# Shaping a minibinder against a Deinococcus AAA domain protein

The binder covered a mixed surface on an AAA domain-containing protein from Deinococcus: a largely nonpolar helical stretch, a loop presenting proline and leucine, and a patch of charged residues near a tryptophan. All structures and effects on binding described here are computational predictions, not experimental measurements.

Target sequence: MSGPVWVLSGSPGVGKSSVAHALLQHYPRGLHLPVDDLREFVVSGLVPPSLNHPPEAVRQFELARRAAAFHARLYAEAGFAVAVDDVLWSADLEAMRVHWAGLDVRPVFLCPTLEVTQARNAARTGKAFDTQSLVPMIAALHPAMPPAEYRAAGWRVLDTSGLSLEQTVAQLLG

Starting minibinder, 64 residues in three helices: MKSVEERKKELREIAKKIPSGSNPGAFYKLLRAIENVRDPEELKEMLEELKKNVDDFKEKEEKS

This is the structural model for those sequences.
Amino acid sequence: MSGPVWVLSGSPGVGKSSVAHALLQHYPRGLHLPVDDLREFVVSGLVPPSLNHPPEAVRQFELARRAAAFHARLYAEAGFAVAVDDVLWSADLEAMRVHWAGLDVRPVFLCPTLEVTQARNAARTGKAFDTQSLVPMIAALHPAMPPAEYRAAGWRVLDTSGLSLEQTVAQLLG
Amino acid sequence: MKSVEERKKELREIAKKIPSGSNPGAFYKLLRAIENVRDPEELKEMLEELKKNVDDFKEKEEKS
């Protein structure tokens, strides 16, 4: 009865949202949860992140992750396949797992090369100004997310550099 | 640049140059990475890549 909870991590630009959408089309009911979008439902009092680490900004990002965990459980119990889409360190999953007892949780780390990641970011439609501001962030985050740490923490690690979107989904499902 | 804290300090200075307003989620994760990564070699690589890509970004803007 309960559907699976896919957890898709990777640096910005790896194609997590595209993989989530394509993966979920293989299920009769699928829910994509882009975690950062949940933070952006805050209408007043939204606090931007900054180098001085405002506690309210940290709290709002943590609330978004917690909200995503509750949505994932609700829909998985209702028979939906769920794809939680966030830039998660290998250890961040454990804070979400406390809400998912008894669910089929499938953590995946997408790790194309930096060059492929930047190329995929540059090819995104409708977000040209977003694309340019992400270039330095991708460059810095990519080496901070080593695949070996994810593998050691039990994540499925997938280098998608040579894979089409459909080939990526086929490997995840197969 | 030898110490973990010295490398983090340099990363913070370069991070100030990044236009963050359109990508707050990515910027938050970058700030977390700077504070939370402990391996000196990972920090060195972050610094090398950020310097290269911030410099390239600024060159493109100056040509426009």

Each trial altered the working design, the best one so far, and changes were carried forward only where stated. Changed residues always belong to the binder.

## The third helix and the middle of the interface

Trial 1 changed arginine 12 to valine, glycine 25 to leucine and asparagine 53 to leucine. On the target, the arginine had touched Leu51, the glycine had grazed Asp36 and Phe61, and the asparagine had met Val135, Pro136 and Ala139. The variant ranked far lower, with no reliable placement. Leucine may have been too bulky at position 25, but no change was tested alone.

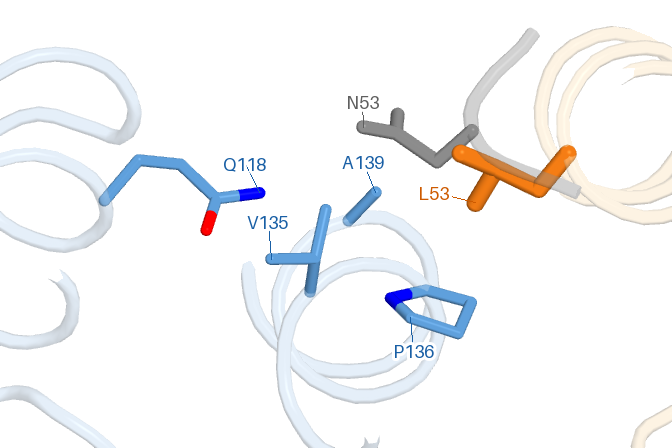
Asparagine 53 to leucine near target Val135, Pro136 and Ala139, with the old side chain gray, the new one orange and target residues blue. Each close-up shows one of several predicted models, with close polar atoms joined by dashes; a bond that most other predictions lack is treated as absent in the text.

Trial 2 combined asparagine 23 to tyrosine, tyrosine 28 to phenylalanine and glutamate 49 to lysine. Their target partners had been, respectively, Leu134; Pro49, Val58 and Phe61; and Leu114 and Ala139. The calculation strongly disfavored the combination, leaving its contacts too uncertain to explain why.

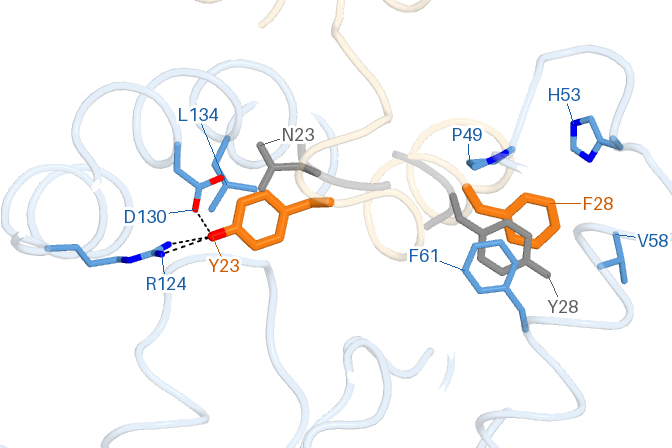
Asparagine 23 to tyrosine and tyrosine 28 to phenylalanine, with target Pro49, Val58, Phe61 and Leu134.

Trial 3 changed only asparagine 53 to alanine, in the third helix against target Val135, Pro136 and Ala139. The modelled interface improved greatly, and the change was kept. Alanine touched just the proline. A small, helix-friendly side chain probably let the helices settle together without burying a polar amide.

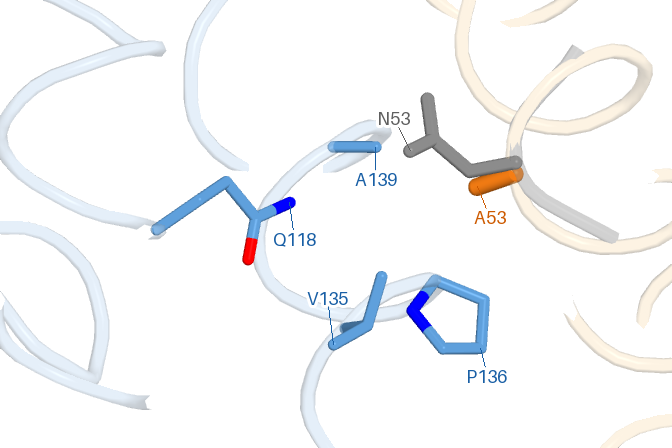
Asparagine 53 to alanine, facing target Val135, Pro136 and Ala139.

Trial 4 changed serine 22 to asparagine, tyrosine 28 to phenylalanine and valine 54 to phenylalanine. The serine had hydrogen-bonded to target Ser133, the tyrosine had rested on target Pro49, Val58 and Phe61, and the valine had skimmed target Pro136. The modelled interaction became much weaker, with no dependable arrangement. A disrupted hydrogen bond or added bulk could have contributed.

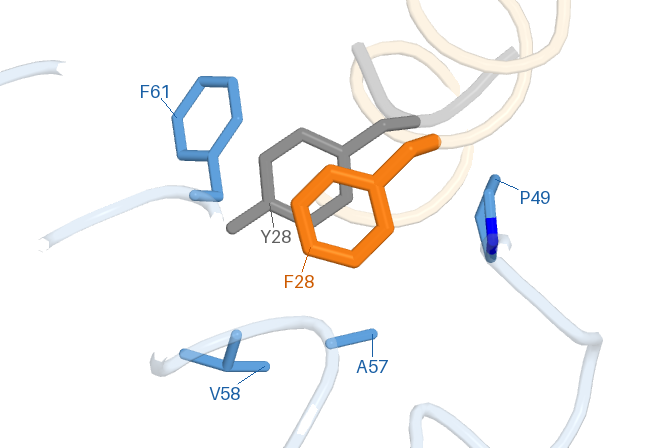
Tyrosine 28 to phenylalanine beside target Pro49, Val58 and Phe61.

## The charged patch and the surface around target Ser133

Trial 5 changed lysine 29 to asparagine in the second helix. The lysine had formed salt bridges with target Asp36 and Asp86, near target Arg65, while packing against target Val87, Trp89 and Leu141. The change was predicted to diminish binding. Asparagine kept the packing but lost the salt bridges, which apparently outweighed any repulsion from the arginine.

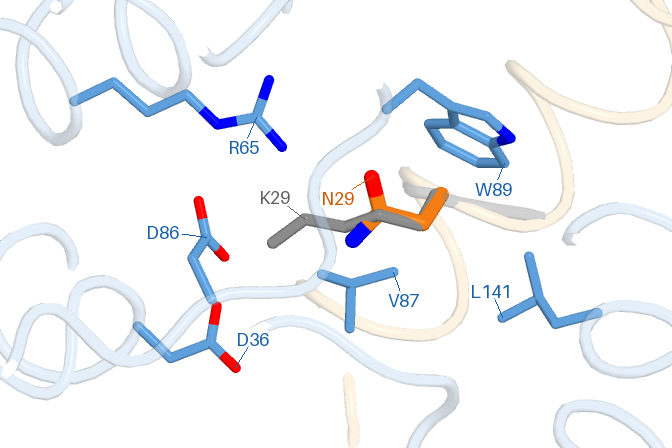
Lysine 29 to asparagine among target Asp36, Arg65, Asp86 and Trp89.

Trial 6 joined isoleucine 18 to phenylalanine, asparagine 23 to glycine and glutamate 35 to tyrosine. On the target, the isoleucine had touched Pro136 and Met137, and the glutamate His53. The asparagine, in the working design, hydrogen-bonded to target Ser133 and the Asp130 backbone and lay against Leu134 and Met137. The variant ranked far lower and could not be placed confidently. Glycine may have loosened the binder's loop, though the cause was not isolated.

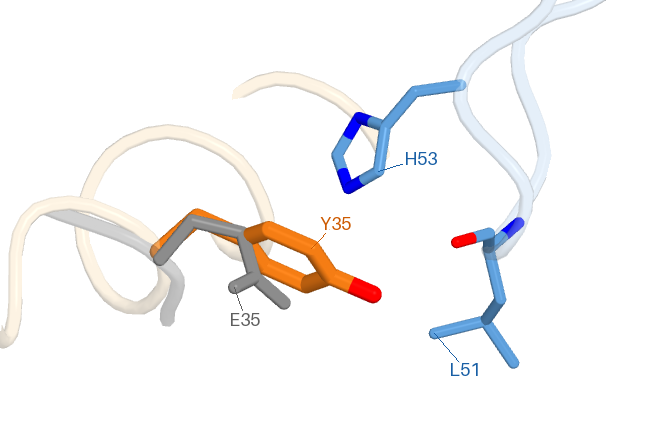
Glutamate 35 to tyrosine near target Leu51 and His53, overlaid on the earlier design's pose.

Trial 7 changed phenylalanine 57 to histidine, where the third helix leaned on target Gln132. The modelled interface deteriorated sharply. Histidine hardly reached the glutamine, and binder Asn23 lost its hydrogen bonds and its contact with target Met137. The larger, nonpolar ring may have helped hold that loop against the target.

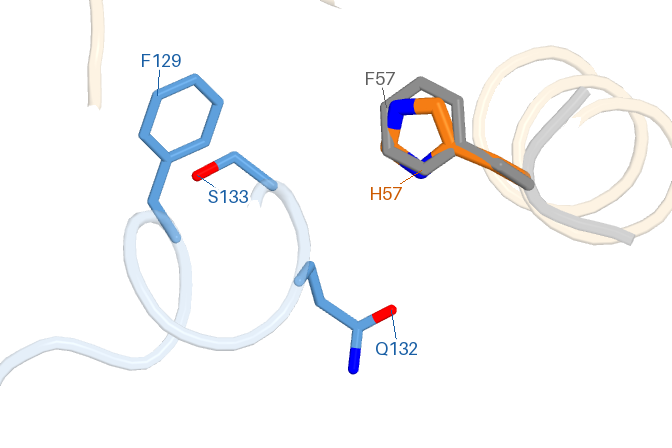
Phenylalanine 57 to histidine beside target Phe129, Gln132 and Ser133.

Trial 8 changed isoleucine 18 to phenylalanine, asparagine 23 to phenylalanine and leucine 50 to isoleucine. The loop residues had the contacts described in trial 6, and the leucine lay on target Pro136 and Ala140. The set was heavily disfavored by the calculation, and no trustworthy complex emerged. Losing the asparagine's hydrogen-bonding group was one possible cause.

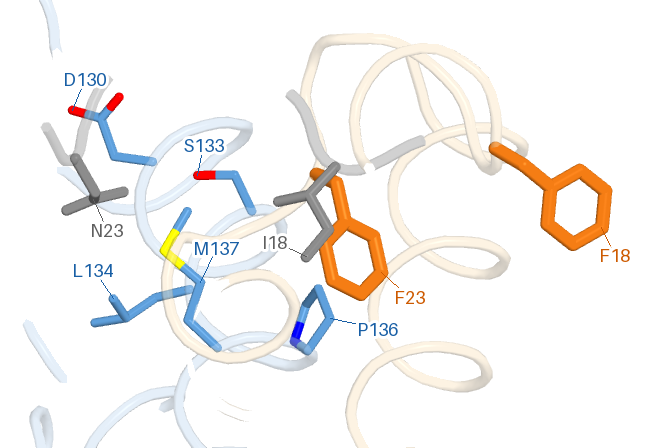
Asparagine 23 and isoleucine 18 to phenylalanine near target Asp130, Ser133 and Met137, overlaid on the earlier design's pose.

Trial 9 combined asparagine 23 to histidine, glutamate 49 to lysine and serine 64 to glutamine. The asparagine had bonded to target Asp130 and Ser133, the glutamate had touched target Leu114 and Ala139, and the serine had no lasting partner. The modelled interaction got stronger, and all three changes were carried forward.

Histidine kept the backbone hydrogen bond and packed against target Asp130, Ser133, Leu134 and Met137. Lysine retained the glutamate's contacts, and glutamine stayed free. A ring able to both pack and hydrogen-bond plausibly suited this site, but the gain could not be assigned to histidine alone.

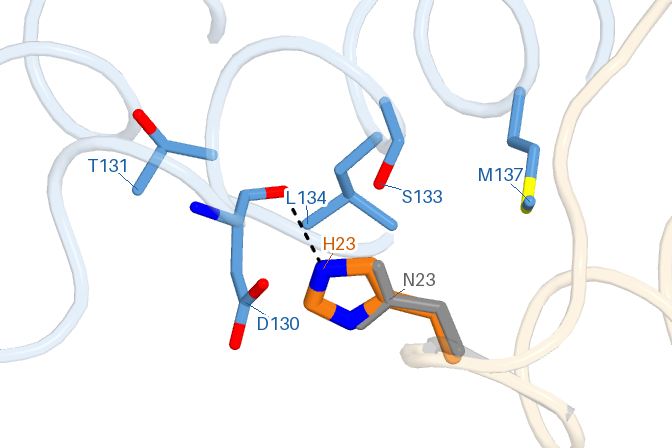
Asparagine 23 to histidine among target Asp130, Ser133, Leu134 and Met137.

Trial 10 changed phenylalanine 57 to arginine, replacing a ring that now touched target Gln132 and Ser133. The design ranked lower. Arginine hydrogen-bonded to the glutamine's backbone and still touched the serine, to which binder His23 gained a hydrogen bond. However, binder His23, Leu30 and Glu35 lost packing contacts, and the new bonds seemingly did not compensate.

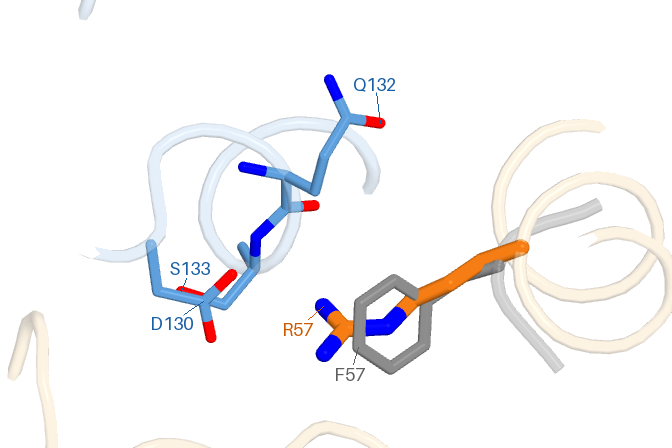
Phenylalanine 57 to arginine near target Asp130, Gln132 and Ser133.

## The target's Trp89 and neighboring helical face

Trial 11 changed alanine 33 to isoleucine, leucine 50 to isoleucine and lysine 60 to alanine. On the target, the alanine had met Trp89, the leucine had covered Pro136 and Ala140, and the lysine had brushed Gln132. The calculation strongly disfavored the result. Binder Ile33 additionally reached target Leu141 and Ala144, but binder Ile50 lost the proline, and binder Ala26 and Leu30 lost contacts. The branched side chains may have shifted the helices.

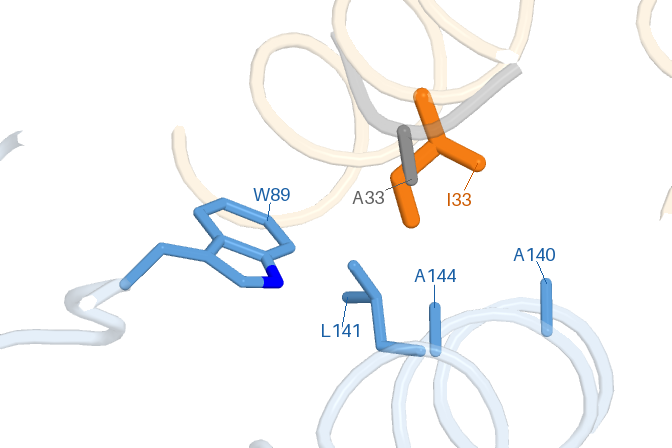
Alanine 33 to isoleucine beside target Trp89, Leu141 and Ala144.

Trial 12 changed just alanine 33 to leucine, against target Trp89. Predicted binding fell steeply. Leucine also reached target Leu141 and Ala144, while binder His23 and Leu30 came away from target Met137. Bulk here probably wedged other parts of the interface apart.

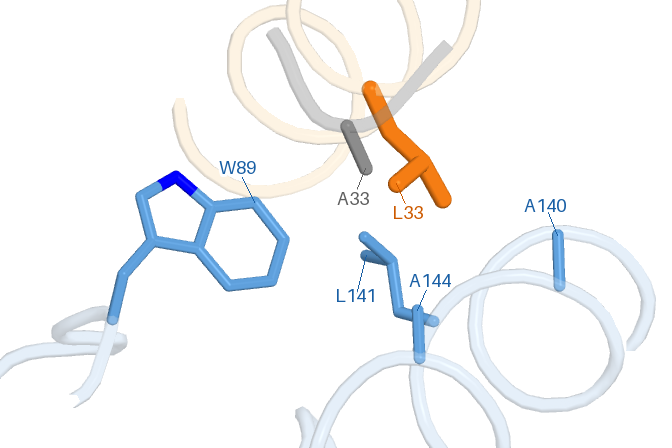
Alanine 33 to leucine beside target Trp89, Leu141 and Ala144.

Trial 13 changed leucine 50 to phenylalanine, over target Pro136 and Ala140. It was predicted to boost binding and entered the working design. The ring kept the same partners, and binder His23 gained target Phe129, although some packing elsewhere disappeared. A broad, flat side chain may have covered the target's small proline and alanine better.

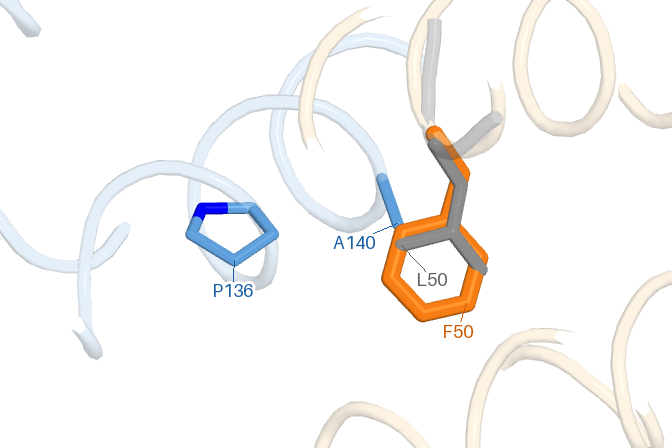
Leucine 50 to phenylalanine over target Pro136 and Ala140.

## The target's Pro49 loop and the rim

Trial 14 combined phenylalanine 27 to tyrosine, phenylalanine 57 to tyrosine and glutamate 61 to valine. The first ring had bridged target Pro49 and Met137, the second had touched target Gln132 and Ser133, and the glutamate had no consistent contact. The modelled interaction weakened greatly, leaving no reliable structure to explain the loss.

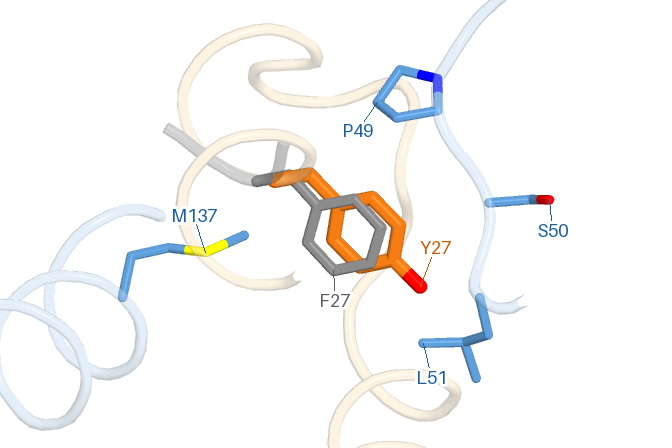
Phenylalanine 27 to tyrosine near target Pro49 and Met137.

Trial 15 changed asparagine 36 to aspartate, glutamate 42 to isoleucine and phenylalanine 57 to tyrosine. The asparagine had lacked a stable partner, the glutamate had touched target Pro146, and the ring had met target Gln132 and Ser133. The variant ranked about level and was not adopted. Aspartate grazed target Trp89, isoleucine kept the proline, and tyrosine added target Pro136. Tyrosine therefore seemed tolerable at position 57, unless opposing effects cancelled.

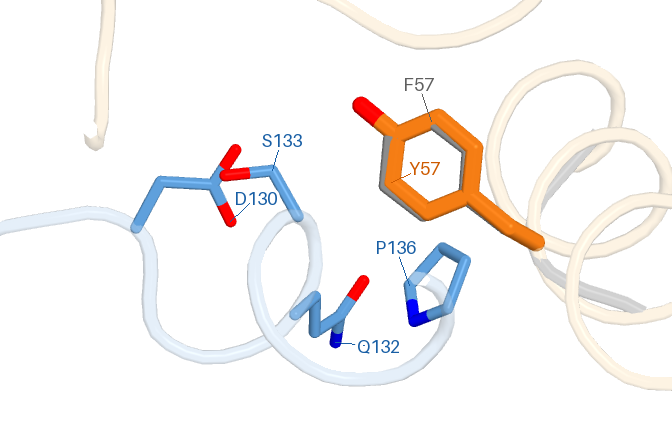
Phenylalanine 57 to tyrosine beside target Gln132, Ser133 and Pro136.

Trial 16 changed isoleucine 18 to leucine, phenylalanine 27 to tyrosine and phenylalanine 57 to tyrosine. The isoleucine had rested on target Pro136 and Met137, and the rings had the partners given in trial 14. The modelled interface deteriorated severely, with no convincing placement. Given trial 15, position 27 was a likelier cause than 57, though 18 could also have mattered.

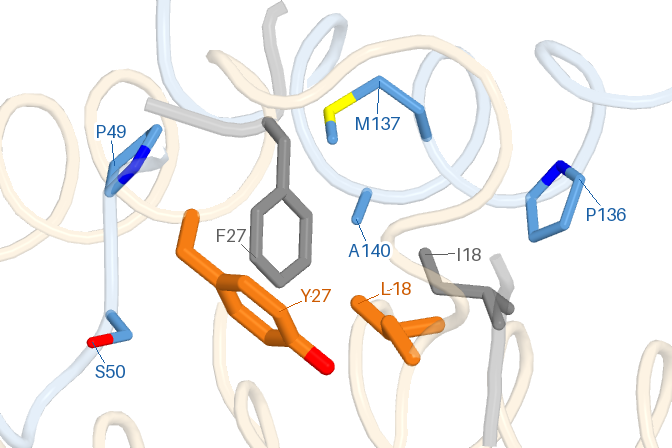
Phenylalanine 27 to tyrosine and isoleucine 18 to leucine, with target Pro49, Pro136 and Met137.

Trial 17 combined lysine 16 to alanine, phenylalanine 27 to tyrosine and glutamate 35 to serine. On the target, the lysine had touched Leu51, the ring had spanned Pro49 and Met137, and the glutamate had skimmed His53. The design ranked lower. Tyrosine and serine kept those contacts, but alanine scarcely reached the leucine, and binder His23 lost target Phe129. A hydroxyl may fit poorly between proline and methionine, although this tyrosine was never tested alone.

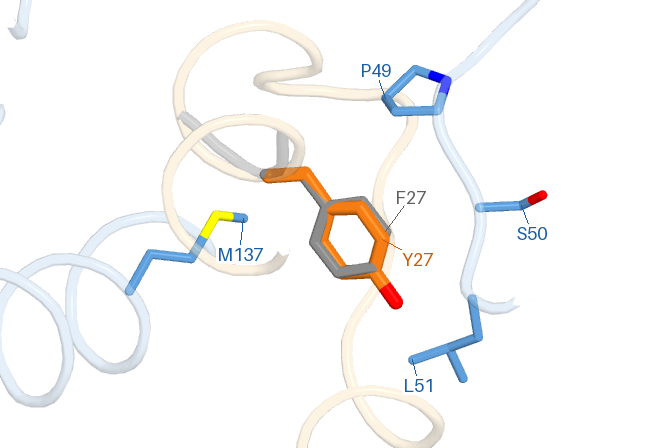
Phenylalanine 27 to tyrosine beside target Pro49, Leu51 and Met137.

## The whole interface

The best design came from trial 13 and ranked far above the start. It carried asparagine 23 to histidine, glutamate 49 to lysine, leucine 50 to phenylalanine, asparagine 53 to alanine and serine 64 to glutamine.

Final sequence: MKSVEERKKELREIAKKIPSGSHPGAFYKLLRAIENVRDPEELKEMLEKFKKAVDDFKEKEEKQ

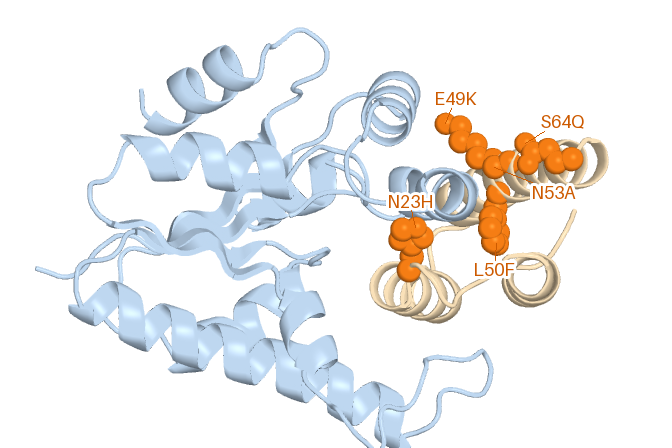
The final complex, with the target pale blue, the binder pale orange and side chains differing from the start as orange spheres.

The predictions favored a close nonpolar fit around target Pro136, with small alanine at binder position 53 and broad phenylalanine at 50. They also favored binder Lys29 facing the target's aspartates, little Ala33 against its tryptophan, and Phe57, or perhaps tyrosine, at the rim. Less certainly, since the evidence came from combined changes, they preferred histidine at binder position 23, phenylalanine at 27 and tyrosine at 28.

The calculations argued against bulk at binder position 33, losing the charge at 29, histidine or arginine at 57, and probably a hydroxyl at 27. They did not reliably reward an extra local contact when packing elsewhere was lost.